# Mutating a minibinder against a DUF5615 protein

The target was a DUF5615 domain-containing protein from Gammaproteobacteria: MKILLDECIDHRFRFELTEYEVKTVSYMGWKSLQNGESLKQAEKEFDVLITVDANLRFQQNFKHIDIALIVLCPYRNKLHYLTSITPQIKEALKTIEAGQIKIISQ

The starting design was a 91-residue minibinder: QLSEEEKDELYEFADKLEDYAEEQGFDPNKFGFSFKGYIVIYLEKRSNGEDISFKDFLLEYPKPGDGDPEKYLKEVPEAAKLFEEAQKEVQ

The predicted pose of the binder on its target:
Amino acid sequence: MKILLDECIDHRFRFELTEYEVKTVSYMGWKSLQNGESLKQAEKEFDVLITVDANLRFQQNFKHIDIALIVLCPYRNKLHYLTSITPQIKEALKTIEAGQIKIISQ
Amino acid sequence: QLSEEEKDELYEFADKLEDYAEEQGFDPNKFGFSFKGYIVIYLEKRSNGEDISFKDFLLEYPKPGDGDPEKYLKEVPEAAKLFEEAQKEVQ
């Protein structure tokens, strides 16, 4: 399973998911996933996108993609809040399927 | 591209800027994701050599908070002002 972290997630969060292959948008050299071309490329290379952008799921580009989407809604976009929900993220990763959207709140 | 250490410093600096804005009564989640998210994207663009102000970045990169561009545009002046104030205070 290949996981992509959006550009707004602290890149150090990937160390909570070491059992998976994890890349960031900035590591891939992509400007933004809101660009439909970058999103189509992400769909080809990755199984799951993890994002803190709660509005991403409403954009038209996401209504036609096969990548699974996990939306994180921490109290604040800080590393320690992200790490505190790691167990819930891992449970979602066990069951999530292509085209599904799961929302994880703190 | 930034080194791992440079990325660590960038995220820590963005945390400090967001903390300052929150202390001034600004809701960091006003834009449908976090104020830190915009700061991180902006700082990476600056580190890669893009010469753009934070205000112009927010105007050029439309991430509407709830899918309403007019609501987003109304929030830009306050967000840009707080970013500039935070940079002065955090330095």

The target's site combined basic residues (R12, R14, R76, K78), a stretch running from E7 to H11, and polar loop residues including Q34, D53 and N77. The binder met it with two helices and its loops.

All structures and outcomes here were computed, with no binding experiment behind them. A script chose the mutations, and each mutant was built on and compared with the template, the best design up to that point.

## D8E + D15G

In the binder's first helix, D8 hydrogen-bonded to target H11 and formed a salt bridge with target R12, while D15 grazed target N77 and K78. The predicted binding call was a large loss. No reliable pose emerged, so the cause is uncertain: glutamate may have been too long, or glycine may have loosened the helix.

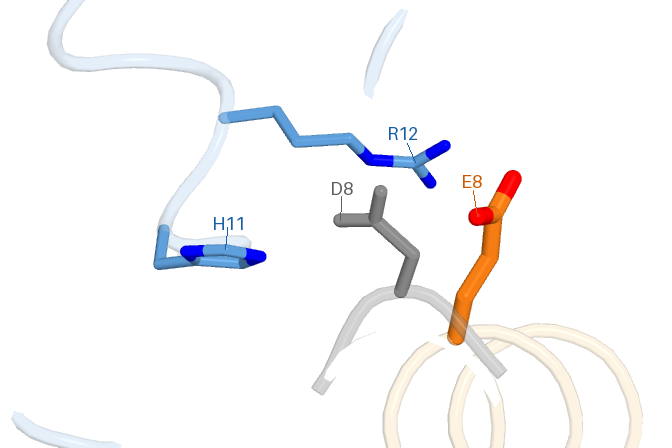
D8E overlaid on the template's pose near target H11 and R12, with the old side chain gray, the new one orange and target residues blue. Throughout, dashed lines are the polar contacts of just the one model drawn; some don't hold up in repeat predictions, and the text doesn't count them.

## K7L + K63R

Binder K7, in the first helix, lay against target H11; loop residue K63 touched target Q34 and paired with target D53. The mutations appeared beneficial to predicted binding, and this mutant became the template. L7 also reached target S26, while R63 kept the salt bridge, packed against target D53 and bonded through its backbone to target N55. Either closer fit could explain the gain.

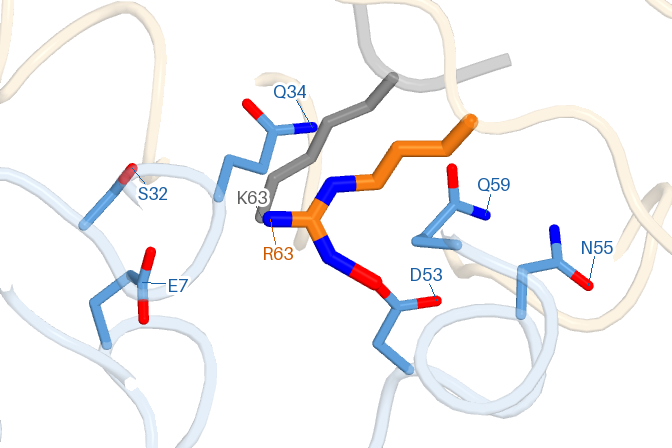
K63R among target Q34, D53 and N55.

## S34N + Y38N

Binder loop residue S34 hydrogen-bonded to target N77, whereas Y38, in the second helix, had no lasting target contact. The expected effect was weaker binding. N34 lost the hydrogen bond, and binder F33 came away from target C8 and D53. The loop may have been disturbed, by either mutation.

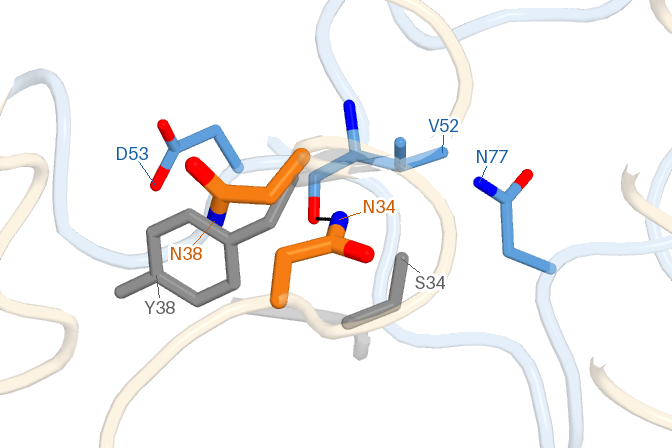
S34N and Y38N with target V52, D53 and N77.

## E12K + R63K

Binder E12, in the first helix, formed a salt bridge with target R12, as R63 did with target D53. Judged against the template, the computed effect was a reduction in binding. K63 kept its bridge, but K12 found no steady partner. Placing a positive charge near arginine plausibly hurt, as might losing R63's packing.

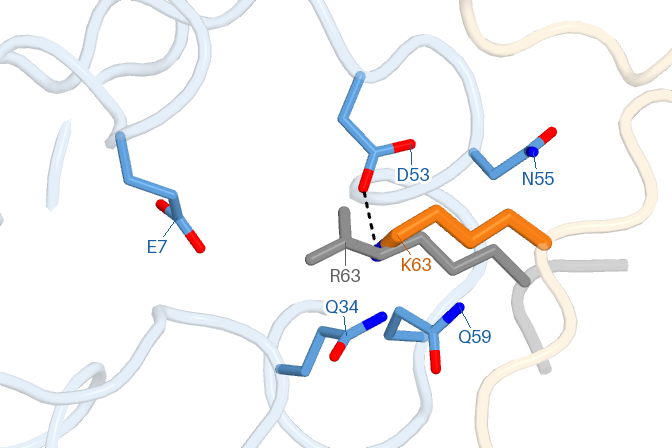
R63K beside target Q34, D53 and N55.

## D8Q + D15N

Binder D8 engaged target H11 and R12, and D15 lay at the edge of target N77 and K78. With both turned into neutral amides, modelled binding appeared greatly diminished. The binder could not be placed with confidence. Glutamine cannot form D8's salt bridge, a possible cause, though D15N may have contributed.

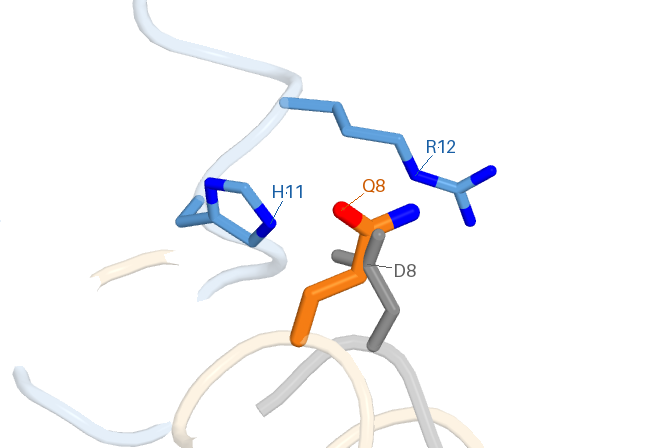
D8Q with target H11 and R12.

## G32K

Binder loop residue G32 shared a backbone-to-backbone hydrogen bond with target A54. The G32K mutant was predicted to bind worse. That bond disappeared and lysine only brushed target N55, although binder G65 gained a backbone bond there. Glycine's flexibility probably allowed a loop shape that lysine adopted less easily.

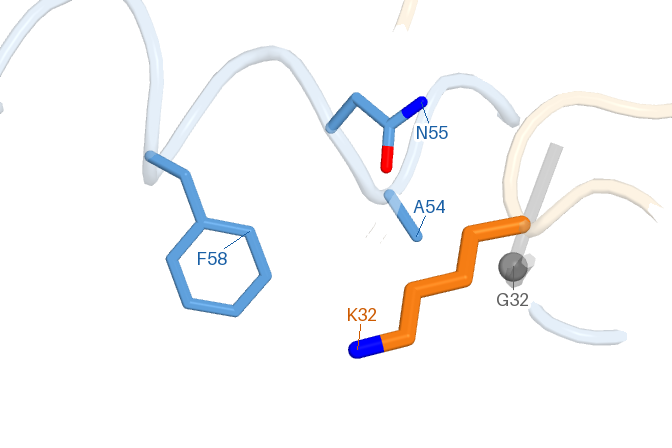
G32K near target A54, N55 and F58.

## L7P + E18R

Along the binder's first helix, L7 rested on target H11 and S26, and E18 skimmed target R76 and N77. The computed call was a heavy loss of binding, with no dependable pose. Proline tends to break helices, and arginine may have been repelled by target R76; either could have been responsible.

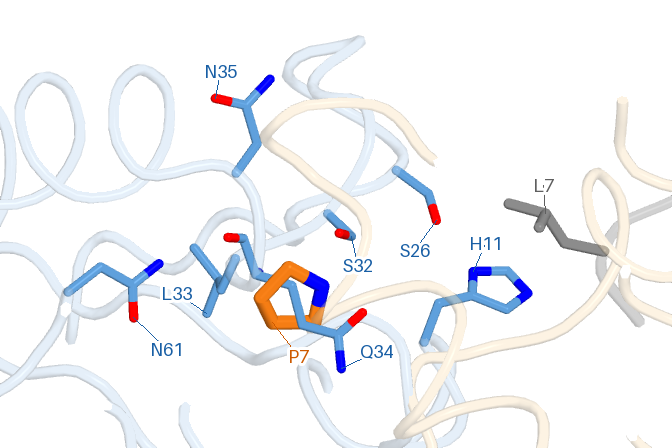
L7P overlaid on the template's pose, with target residues including H11 and S26.

## Y11N + P28E

Binder Y11, in the first helix, hydrogen-bonded to the backbone of target E7 and I9 and packed along target I9, D10 and H11. Loop residue P28 leaned on target R76. The pair appeared highly detrimental to predicted binding. No trustworthy pose was found, but asparagine seems too short to replace tyrosine's ring and hydroxyl.

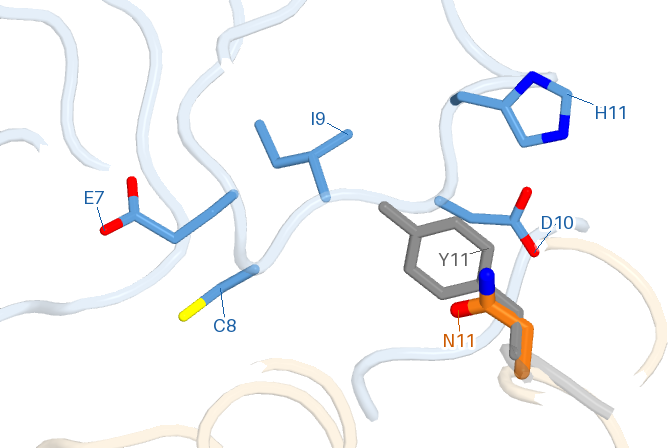
Y11N beside target E7 through H11.

## Y11S + P28D

Binder Y11 again started out against target E7 and I9 through H11, and P28 against target R76. Binding was expected to get much weaker. S11 touched target D10 and bonded to the backbone of target H11, but tyrosine's bonds were gone, and D28 scarcely reached target R76. Binder D8 also lost its hydrogen bond and salt bridge, suggesting a poorly seated helix.

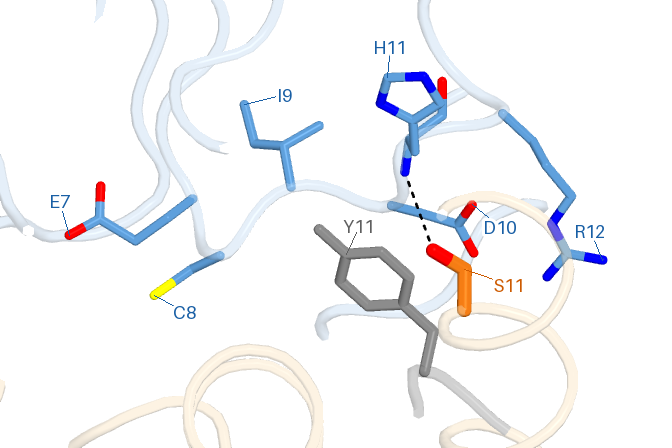
Y11S alongside target E7 through R12.

## E12D + V40F

Binder E12 paired with target R12, while V40, in the second helix, grazed target E7 and C8. The modelled effect on binding was an improvement, and both mutations entered the template. D12 kept the salt bridge, and F40 made only glancing contact with target E7 and S26. These contacts do not explain the gain.

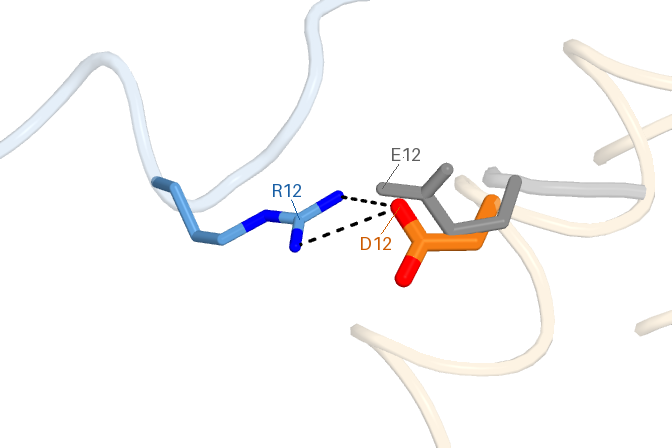
E12D with target R12.

## D12A + R63Y

Binder D12 and R63 formed salt bridges with target R12 and D53, respectively. With these mutations present, predicted binding appeared sharply diminished. A12 had no stable contact, and Y63 only brushed target Q59. Removing complementary charges from separate parts of the interface was the likely cost.

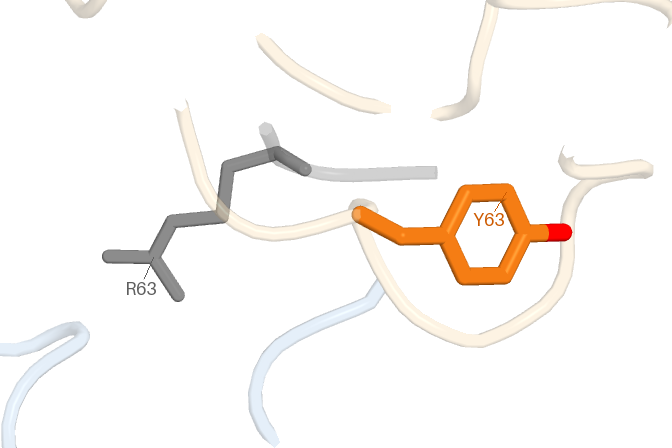
R63Y with the old binder overlaid on the new pose and no target residue close enough to draw.

## F33R + P62S

In the binder's loops, F33 lightly touched target D53 and N55, and P62 just reached target Q34. The mutant was predicted to bind about equally well, and the template stayed. R33 grazed target V52 and N77, while S62 had no steady contact. Both positions seemed peripheral in this template.

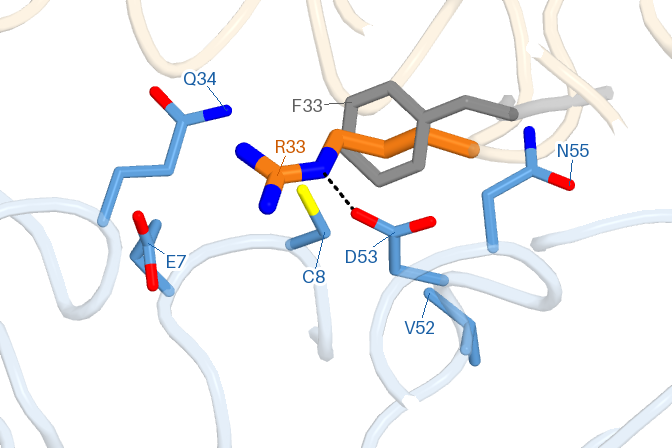
F33R with target residues including V52, D53 and N55.

## D19N + F40M

Binder D19, in the first helix, formed a salt bridge with target K78; F40 skimmed target E7 and S26. The predicted call was a large loss of binding. N19 made a hydrogen bond in place of the bridge, and M40 settled on target C8. Binder Y11 also lost its bonds to the target backbone, so the damage may have spread beyond the mutated positions.

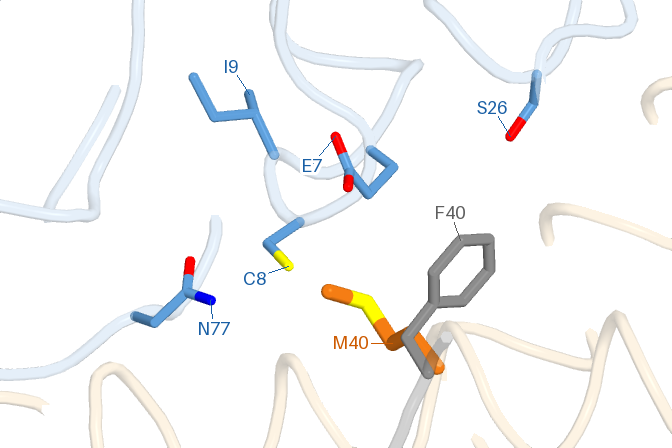
F40M near target E7, C8, I9 and S26.

## S34N

Binder S34 packed against target N77 and hydrogen-bonded to it. Alone, S34N appeared beneficial to computed binding and joined the template. N34 kept both interactions. Binder Y38 gained a hydrogen bond to target Q34, and Y61 to target S32 and Q34, while R63 lost its salt bridge. The gain probably came through this rearrangement. The earlier loss with S34N + Y38N may therefore have reflected Y38N, although the template had also changed.

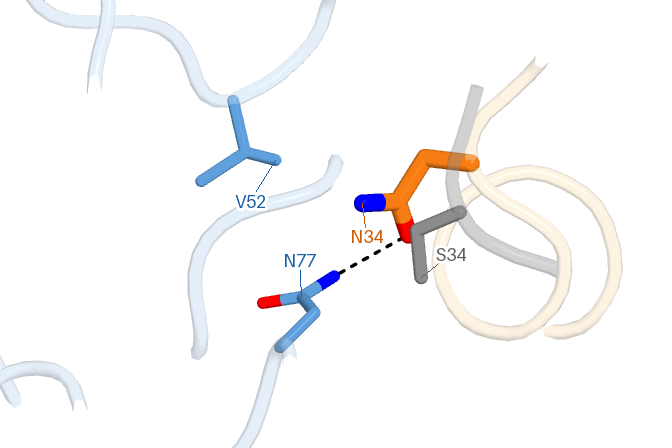
S34N beside target V52 and N77.

## G37N + I41L

In the binder's second helix, G37 sat at the fringe of target C8 and N77, and I41 packed against target E7 and C8. The expected effect was much weaker binding. The pose shifted: N37 met target C8, L41 lost contact, and binder N34 lost its bond to target N77. This patch may tolerate little change in bulk or branching.

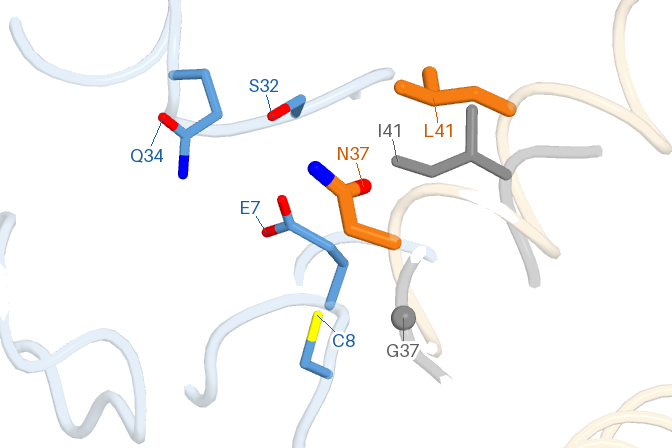
G37N and I41L with the old binder overlaid on the new pose, near target E7, C8, S32 and Q34.

## D12A + N34E

Binder D12 paired with target R12, and N34 bonded to target N77. Relative to the template, modelled binding was greatly reduced. E34 preserved its contacts, but neither A12 nor binder D8 now formed a salt bridge with target R12. That points toward D12A, though it was never tested alone.

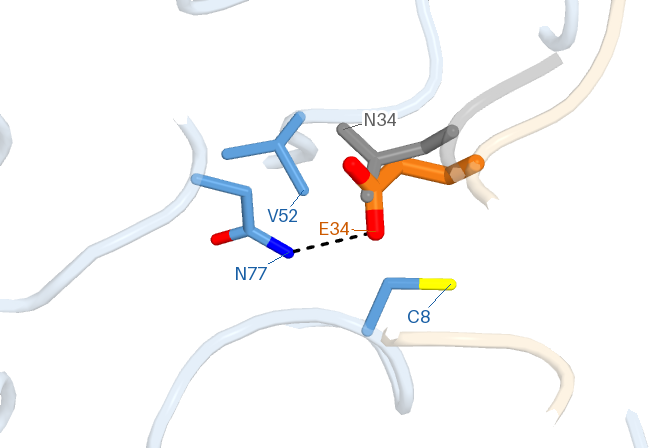
N34E with target C8, V52 and N77.

## Y11H

Binder Y11 bonded to the backbone of target E7 and I9 and lay along target I9 through H11. With histidine in its place, predicted binding appeared severely diminished. Of those contacts, only packing against target D10 survived. Histidine is aromatic but shorter, so this isolated mutation suggests that tyrosine's reach and hydroxyl mattered.

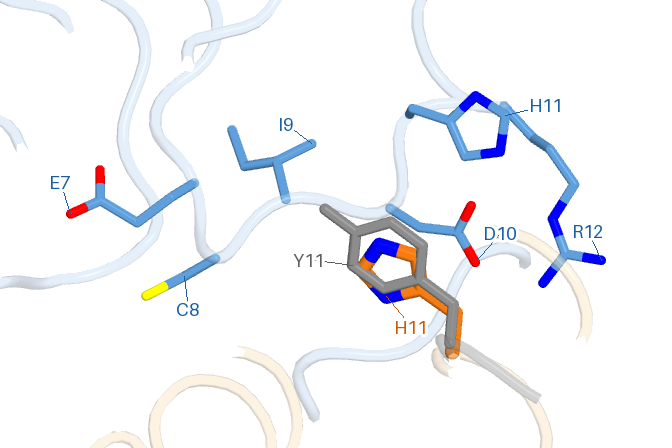
Y11H beside target E7 through R12.

## K36Q + Y61H

Binder K36, in the second helix, lay against target N77 and bonded to its backbone; loop residue Y61 bonded to target S32 and Q34. The mutant was predicted to bind far worse. Q36 kept only the packing, H61 had no lasting contact, and binder N29 lost its bond to target Y75. The shorter side chains probably could not span the same gaps.

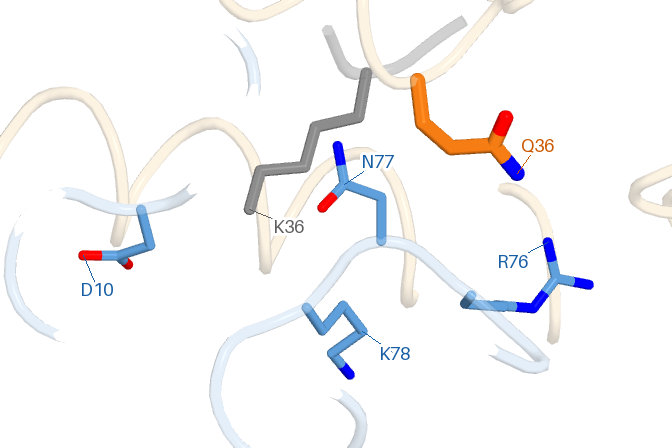
K36Q near target D10, R76, N77 and K78.

## The final design

The best design carried K7L + E12D + S34N + V40F + K63R and was predicted to bind far better than the start: QLSEEELDELYDFADKLEDYAEEQGFDPNKFGFNFKGYIFIYLEKRSNGEDISFKDFLLEYPRPGDGDPEKYLKEVPEAAKLFEEAQKEVQ

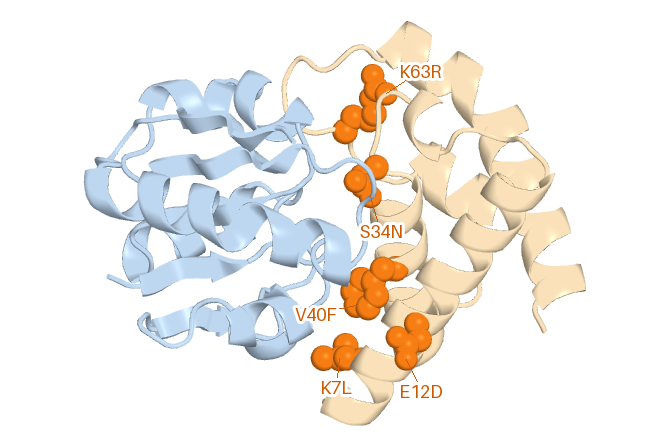
The final complex, with the target pale blue, the binder pale orange and side chains that differ from the start as orange spheres.

## What this target wants

The predictions favored tyrosine at binder position 11, packed along target I9 to H11 and bonded to the backbone of target E7 and I9. Every mutant replacing it fared far worse.

They also favored acidic residues along the first helix: D8 and D12 facing target R12, and D19 facing target K78. Mutants that neutralized or reversed these charges all lost ground, as did the one carrying D8E, though each included a second mutation.

Elsewhere in the binder, the models favored a flexible G32, hydrogen bonds from N34 and K36 to target N77, tyrosines at 38 and 61 reaching target Q34, and I41 against target E7 and C8. L7, F40 and R63 arrived in successful pairs, so their individual value is unresolved.

The predictions argued against shortening Y11, replacing G32 with lysine or leaving target R12 short of acidic partners. More tentatively, they disfavored proline or glycine in the first helix and added bulk at position 37.